Designing a Minibinder Against a Bacterial Metal-Sensitive Repressor

The most distinctive residue of this site is a phenylalanine, third from the end of the target chain, which offers a binder a broad aromatic face among smaller greasy side chains. The target is a metal-sensitive transcriptional repressor from bacteria, and the binder is an 88-residue minibinder. The structures and outcomes below are all computed, not measured, so read every effect on binding as a prediction from models.

Target sequence: MPNTSTQKEVLNRLRNVKGHVAGIERMVGENAPCKDVLLQLLAIRSSIEKIGIFILENNAAECLISDSIPPEEKEKVNQLVKDIVAFLK

Starting binder: SEEKRQALIAELRRLAAEGPARYRRQVRDAIPLIESKEASDEDIRRFEESVRRLPGAQVFYWLLLALIEKYAPDEKAKEFARRAKLRL

In silico complex, binder last:
Amino acid sequence: MPNTSTQKEVLNRLRNVKGHVAGIERMVGENAPCKDVLLQLLAIRSSIEKIGIFILENNAAECLISDSIPPEEKEKVNQLVKDIVAFLK
Amino acid sequence: SEEKRQALIAELRRLAAEGPARYRRQVRDAIPLIESKEASDEDIRRFEESVRRLPGAQVFYWLLLALIEKYAPDEKAKEFARRAKLRL
């Protein structure tokens, strides 16, 4: 993660997902209706995708490119991802 | 919304023409799946082939698939994207 603010937000969102998973574990152990469990699992998937979008929006070139590339090309990749990620928010 | 879909198509056309060379083919080949009201099997195959050529690019594939799933007007394209995302 390139900065402390991004890392902190990702950890916070991951912590929320952990709590949500624990809640689903409890639901299954208490024999909750399967429809309710499935809906909660879909909500978790959505939450994880949003975390991924957040990471990409703030770290695109680092996430997408393993090679060393010129700073100008790195910035073009970062901007490409920001431009199209806006359509997913 | 249709306005956002058209704005996305315009942005993708700009990126396919002027964006980073590394991703131009994949961006270009995603456009028909988002634009067409009747996505063809050929358009889907072409997109799949172009993403296969992008080494280490599963995260970028996911991003394009997310856009297709959200904005494609055609259900075949949406279902393709939904299924493809699950396989990543």

That phenylalanine is the target's Phe87. Around it lie the target's Leu56, Leu64, Val77, Leu80, Ile84 and Leu88, with charged Glu49, Glu73, Lys76 and Asp83 among them. The starting binder meets this surface mainly with helices 1, 2 and 4. Its Ala7, Leu8, Glu11 and Tyr71 rest against Phe87, while its Phe60, Trp62, Leu63 and Leu67 cover much of the greasy patch. The starting binder is the first current lead, and each variant is compared with the lead of its moment.

Q: Tyr71, on binder helix 4, lies against the target's Phe87 and its side chain hydrogen-bonds to that residue's backbone. What does the edit Tyr71Phe do?

A: It is predicted to be neutral, and the current lead stays as it was. Phe71 gives up the hydrogen bond but still lies against Phe87, and the binder's Arg22 gains a salt bridge with the target's Asp67. The aromatic ring probably matters more here than the hydroxyl.

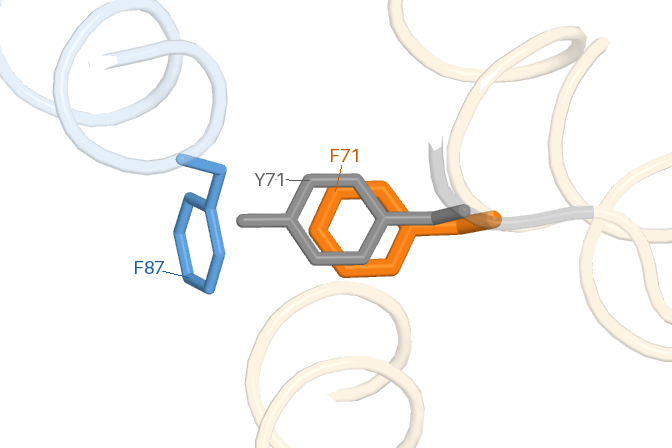
Close-up of Tyr71Phe beside the target's Phe87, with the old side chain in gray, the new one in orange and the target in blue. Each close-up shows one of several predicted models, with close polar atoms joined by dashes; the text goes by what most predictions agree on, which may be fewer bonds.

Q: Leu15, on binder helix 1, touches the target's Leu80, with Asp83 nearby. How does Leu15His fare?

A: This variant ranks higher and becomes the current lead. His15 keeps Leu80, reaches Gln79 and Asp83, and hydrogen-bonds to Asp83. A polar ring plausibly suits this mixed spot, where grease borders an acid. Elsewhere, Ala21 gains a backbone hydrogen bond to the target's Glu73 and Arg22 a salt bridge with Asp67, while the binder's Lys85 loses its salt bridge with Glu49.

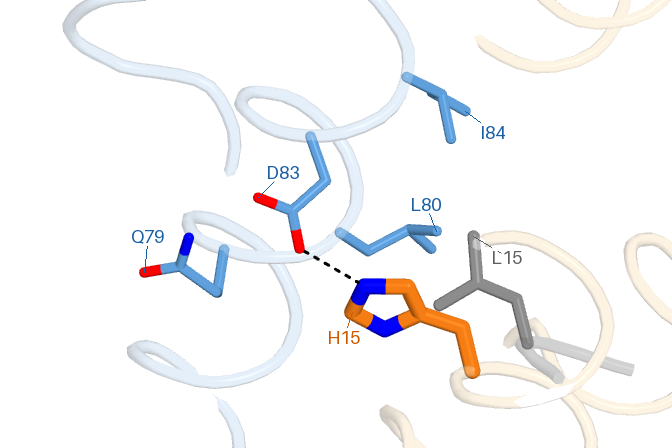
Close-up of Leu15His with the target's Gln79, Leu80, Asp83 and Ile84.

Q: Pro20, in the loop between binder helices 1 and 2, covers the target's Lys76, Val77 and Leu80. Val59, on helix 4, touches Leu56 and Leu64. What happens with Pro20Arg + Val59Asn?

A: The pair ranks far lower, so the lead is unchanged. The modelled pose shifts, and neither new residue holds a lasting contact with the target. Two greasy side chains have given way to polar ones, which probably weakens the fit, but the pair cannot show which edit costs more.

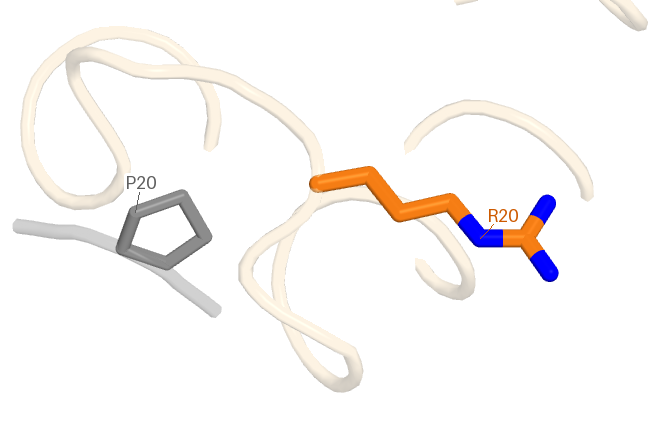
Close-up of Pro20Arg, with the old binder laid onto the new pose and no target residue close enough to be drawn.

Q: Arg14, on binder helix 1, forms a salt bridge with the target's Asp83. What if its charge is reversed, as in Arg14Glu?

A: The prediction is neutral, and the lead stays. Glu14 makes no lasting contact with the target, so the salt bridge is simply gone. It seems to add little in this lead, perhaps because His15 also engages Asp83.

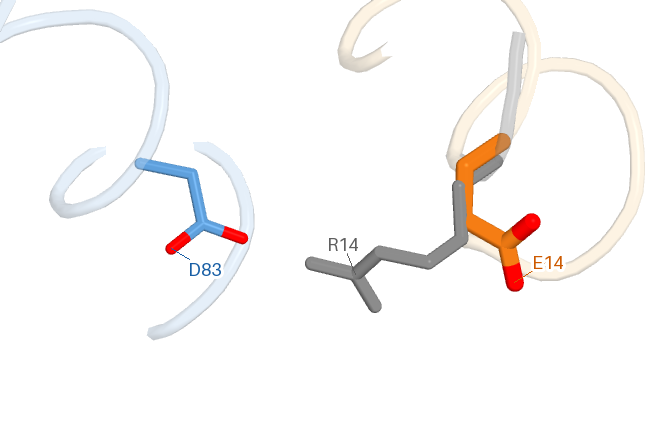
Close-up of Arg14Glu near the target's Asp83.

Q: Gly19, in the loop beside Pro20, only grazes the target's Lys76. What does the much larger side chain of Gly19Trp do?

A: It is predicted to be deleterious, and the lead stands. Trp19 does reach Leu80, Val81 and Ile84, but Arg14 loses its salt bridge with Asp83 and Pro20 loses Lys76 and Leu80. The bulk likely disturbs neighbors that were already well placed.

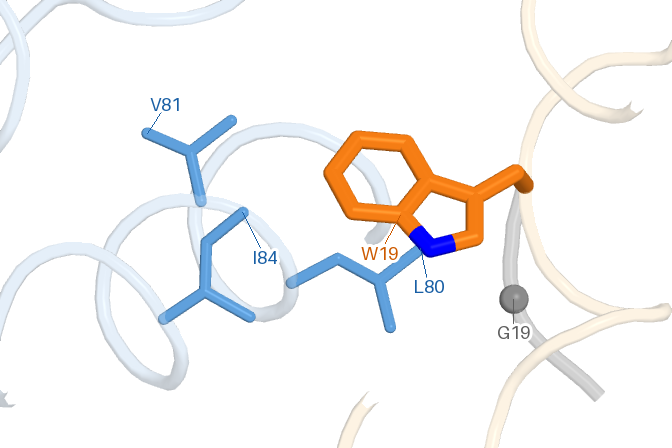
Close-up of Gly19Trp with the target's Leu80, Val81 and Ile84.

Q: Glu18, near the end of binder helix 1, grazes the target's Lys76, and Tyr71 still rests on Phe87 and hydrogen-bonds to its backbone. What comes of Glu18Asp + Tyr71Asp?

A: Together they rank about level with the lead, which is kept. Asp18 gains a backbone hydrogen bond to Lys76, whereas Asp71 merely brushes Phe87 and the binder's Lys70 loses its own hydrogen bond there. Gains and losses may offset each other, but the pair hides each edit's share.

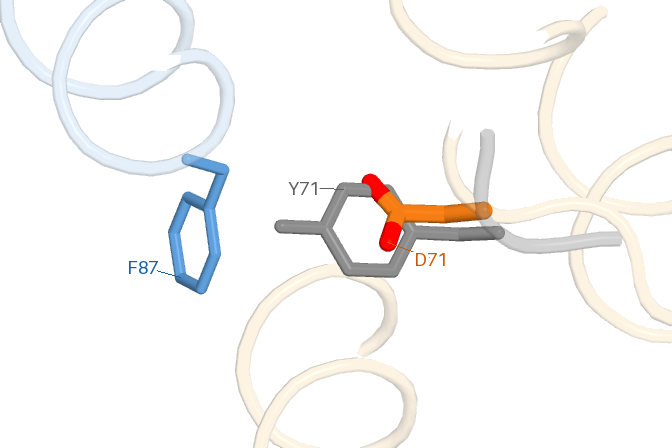
Close-up of Tyr71Asp beside the target's Phe87.

Q: Ala66, on binder helix 4, touches the target's Leu88, and acidic Glu49 is within reach of a longer side chain. What does Ala66Lys bring?

A: The variant is predicted to be beneficial and is the new current lead, joining Leu15His. Lys66 keeps Leu88 and forms a salt bridge with Glu49. Opposite charges probably explain the gain, with the lysine's carbon chain still serving the leucine.

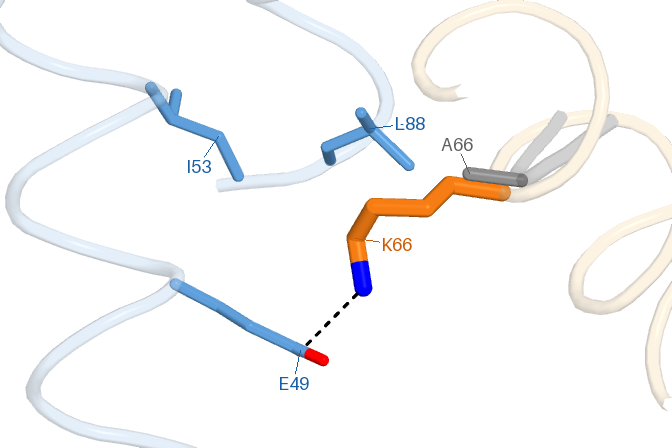
Close-up of Ala66Lys with the target's Glu49, Ile53 and Leu88.

Q: Tyr71 has the same contacts with Phe87 in this new lead. Does Tyr71Phe behave differently now?

A: No: it is neutral again, and the lead is retained. Phe71 loses the hydrogen bond and keeps the ring contact, which again suggests that the hydroxyl contributes little.

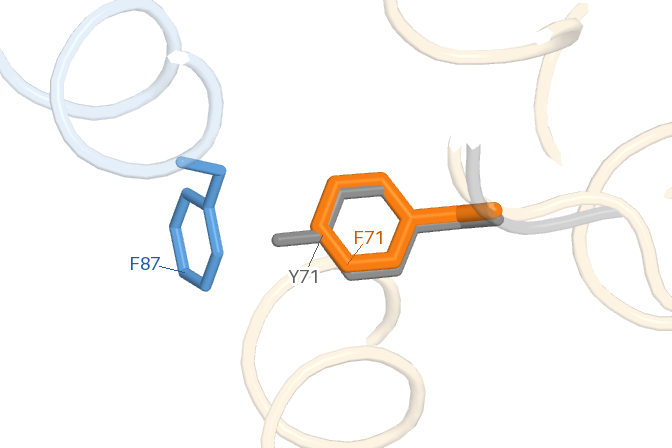
Close-up of Tyr71Phe, made in the newer lead, beside the target's Phe87.

Q: Phe60, on binder helix 4, sits against the target's Leu64 and Leu80. What does the smaller, non-aromatic side chain of Phe60Ile do?

A: It ranks about the same, so nothing is carried forward. Ile60 only skims Leu80 and Ile84, and Leu63 loses Val85. Meanwhile the binder's Lys4 reaches Phe87, His15 reaches Gln79, and Glu18 gains a backbone hydrogen bond to Lys76. These small gains may make up for the lost ring.

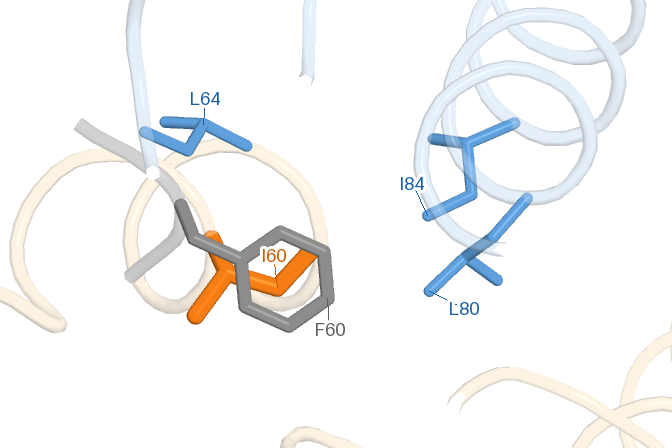
Close-up of Phe60Ile with the target's Leu64, Leu80 and Ile84.

Q: Glu11, on binder helix 1, touches the target's Phe87 but sits near Asp83, which has the same charge. Leu67, on helix 4, touches Ile84 and Leu88. How does Glu11Asp + Leu67Lys turn out?

A: Strongly deleterious, by prediction, and the lead holds. Asp11 loses Phe87 and stays near Asp83. Lys67 keeps its greasy neighbors, adds Phe87 and hydrogen-bonds to the backbones of Ile84 and Phe87, while Lys70 loses its hydrogen bond. These contacts do not explain so large a drop; a charge placed among greasy residues may contribute, but the edits are not separated.

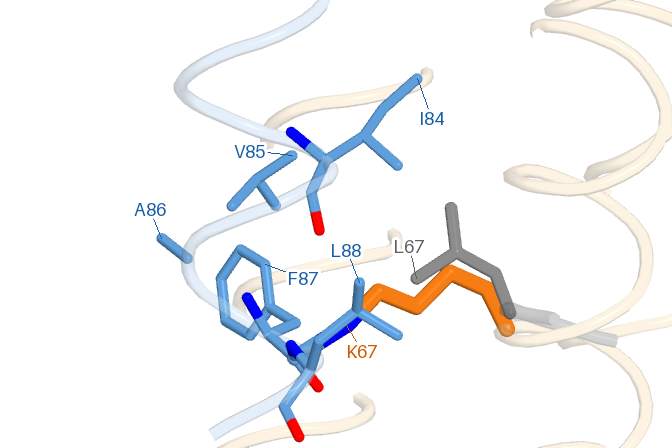
Close-up of Leu67Lys with the target's Ile84, Val85, Ala86, Phe87 and Leu88.

Q: Tyr23, on binder helix 2, lies against the target's Leu64, Val77 and Leu80, and Val59 touches Leu56 and Leu64. What does Tyr23Phe + Val59Ala do?

A: The pair ranks higher, and both edits pass into the new current lead. Phe23 keeps all three contacts and adds Ile65; Ala59 keeps only Leu56. Losing a hydroxyl in greasy surroundings is a plausible benefit, though credit cannot be divided between the two.

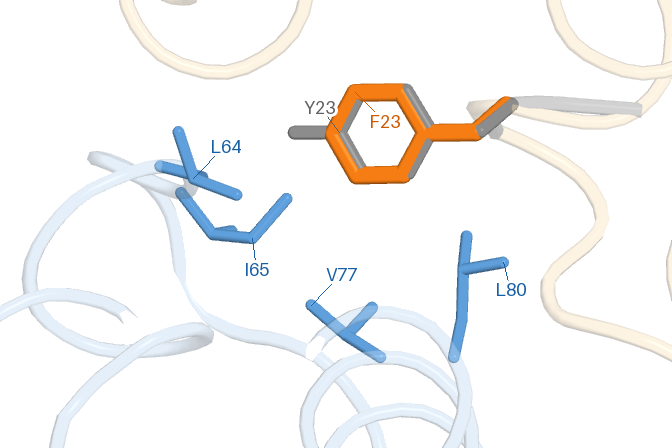
Close-up of Tyr23Phe with the target's Leu64, Ile65, Val77 and Leu80.

Q: Pro20 still covers the target's Lys76, Val77 and Leu80. What if it alone is changed, as Pro20His?

A: This variant ranks lower, leaving the lead in place. His20 touches Glu73 and Val77 but misses Lys76 and Leu80, and Ala21 loses its backbone hydrogen bond to Glu73. A polar ring seems a poor substitute for the compact, greasy proline.

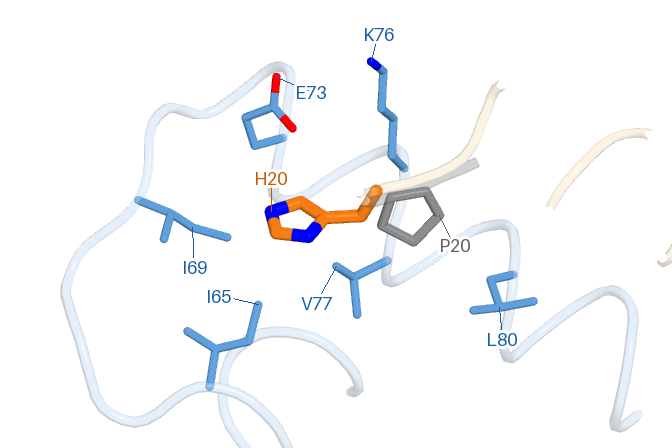
Close-up of Pro20His with target residues including Glu73, Lys76, Val77 and Leu80.

Q: Glu18 makes only slight contact with the target's Lys76. Does Glu18Val, which removes its charge, matter?

A: The edit is predicted to be neutral, and the lead remains. Val18 also just skims Lys76, so this position probably lies too far out to count for much.

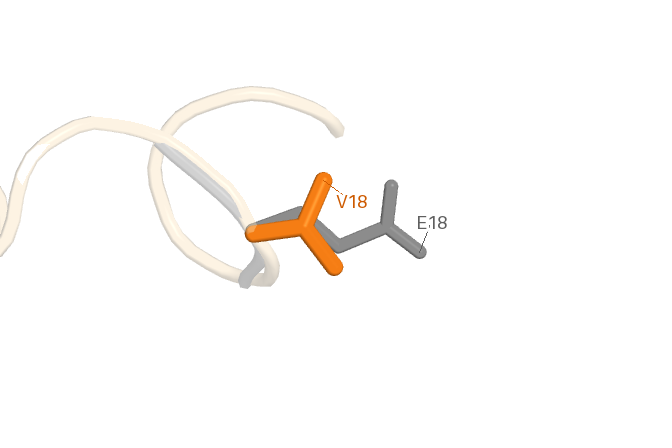
Close-up of Glu18Val, where no target residue is close enough to be drawn.

Q: Pro20 keeps its three contacts, while the binder's own Leu64, on helix 4, comes only marginally near the target's Ile84. What follows from Pro20Tyr + Leu64Tyr?

A: The variant ranks far lower and is not kept. The model does not place it reliably, so its new contacts cannot be read. Two larger side chains may be hard to fit, but the blame cannot be assigned to either.

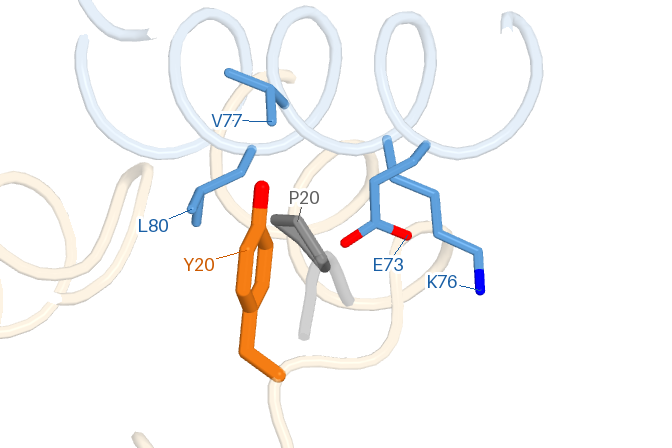
Close-up of Pro20Tyr, laid onto the earlier design's pose, with the target's Glu73, Lys76, Val77 and Leu80.

Q: Glu11 touches Phe87 and sits near the like-charged Asp83. What does Glu11Val change?

A: Little: the prediction is neutral, and the lead is unaltered. Val11 keeps Phe87 and removes the acid near Asp83. Any relief from repulsion appears too small to show.

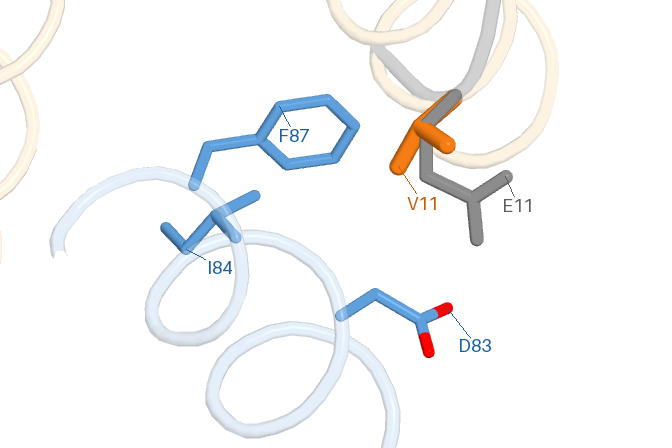
Close-up of Glu11Val with the target's Asp83, Ile84 and Phe87.

Q: Pro20 covers Lys76, Val77 and Leu80, and next to it Phe23 covers Leu64, Ile65, Val77 and Leu80. How does Pro20Glu + Phe23Leu rank?

A: Far lower than the lead, which stays. Again no dependable placement emerges, so there are no contacts to interpret. Trading a greasy residue for a charge and an aromatic ring for a smaller side chain could both hurt.

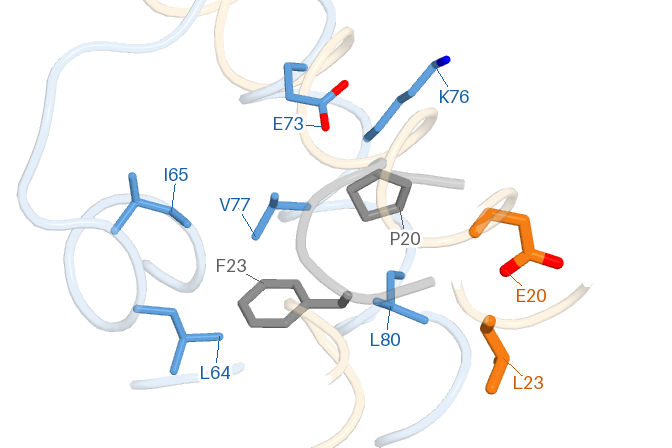
Close-up of Phe23Leu and Pro20Glu, laid onto the earlier design's pose, with target residues including Leu64, Ile65, Lys76 and Leu80.

Q: What if Phe23Leu is paired instead with Tyr71Ile, which replaces the residue resting on Phe87 and bonded to its backbone?

A: This pair is predicted to be deleterious, and the lead persists. Leu23 keeps Val77 and Leu80 but loses Leu64 and Ile65, and Ile71 has no lasting contact with the target. Less aromatic surface is the likely cause, with the two shares unresolved.

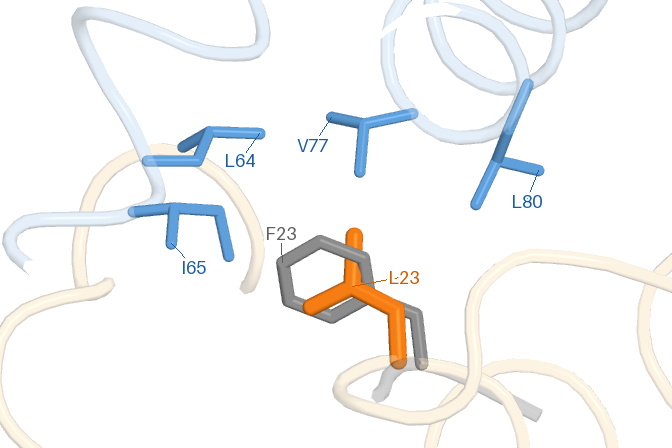
Close-up of Phe23Leu with the target's Leu64, Ile65, Val77 and Leu80.

Q: Arg22, on binder helix 2, touches the target's Ile65 and forms a salt bridge with Asp67; Arg24 sits near Lys76, a like charge. What does Arg22Glu + Arg24Met do?

A: It ranks lower, and the lead is not replaced. Glu22 loses both of Arg22's contacts, while Met24 gains Leu80. Reversing the charge opposite Asp67 is a likely cost, though the pair does not isolate it.

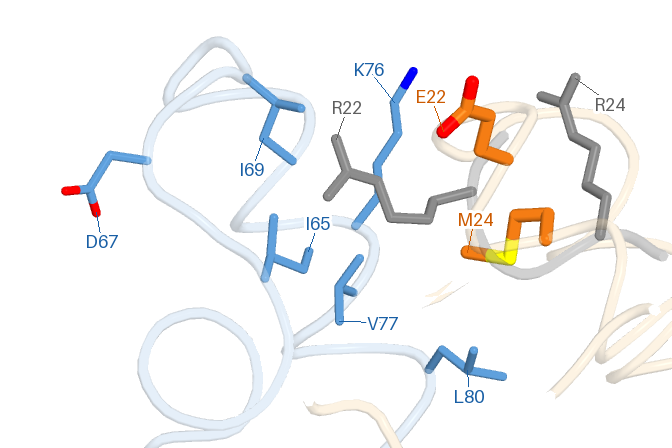
Close-up of Arg22Glu and Arg24Met with target residues including Ile65, Asp67, Lys76 and Leu80.

The overall best design is therefore the lead carrying Leu15His, Ala66Lys, Tyr23Phe and Val59Ala. It ranks far higher than the starting binder, and its interface is modelled with confidence.

Final binder: SEEKRQALIAELRRHAAEGPARFRRQVRDAIPLIESKEASDEDIRRFEESVRRLPGAQAFYWLLLKLIEKYAPDEKAKEFARRAKLRL

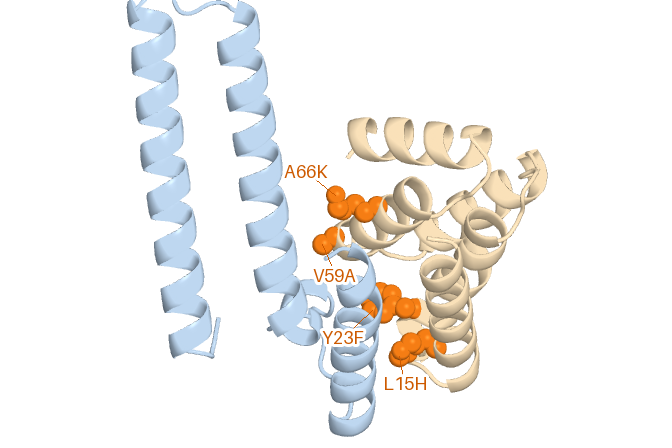
The whole final complex, with the target in pale blue, the binder in pale orange and the side chains that differ from the start as orange spheres.

What does this target want from a binder? The predictions favor a greasy core edged with well-placed polar groups. At position 15 they favor histidine, which serves both Leu80 and Asp83, and at position 66 lysine, which pairs with Glu49 while keeping Leu88. Position 23 appears to want an aromatic side chain, ideally phenylalanine, against Leu64, Ile65, Val77 and Leu80; leucine there appears only in pairs that rank lower. Position 59 accepts alanine within a favorable pair.

The loop calls for most care. Proline at 20 is best kept: histidine alone ranks lower, and arginine, tyrosine and glutamate all occur in pairs that fall far. Tryptophan at 19 is also best avoided. Arginine at 22, facing Asp67, and leucine at 67, against Ile84 and Leu88, look worth keeping, though both were changed only in pairs. Ala7, Leu8, Trp62 and Leu63 also line the interface, but no edit tests them.

Other positions look forgiving. Position 71 tolerates phenylalanine, position 60 isoleucine, and positions 11 and 18 valine, while the salt bridge from position 14 seems dispensable. A contact seen in a model is thus a reason to test a residue, not proof that it matters.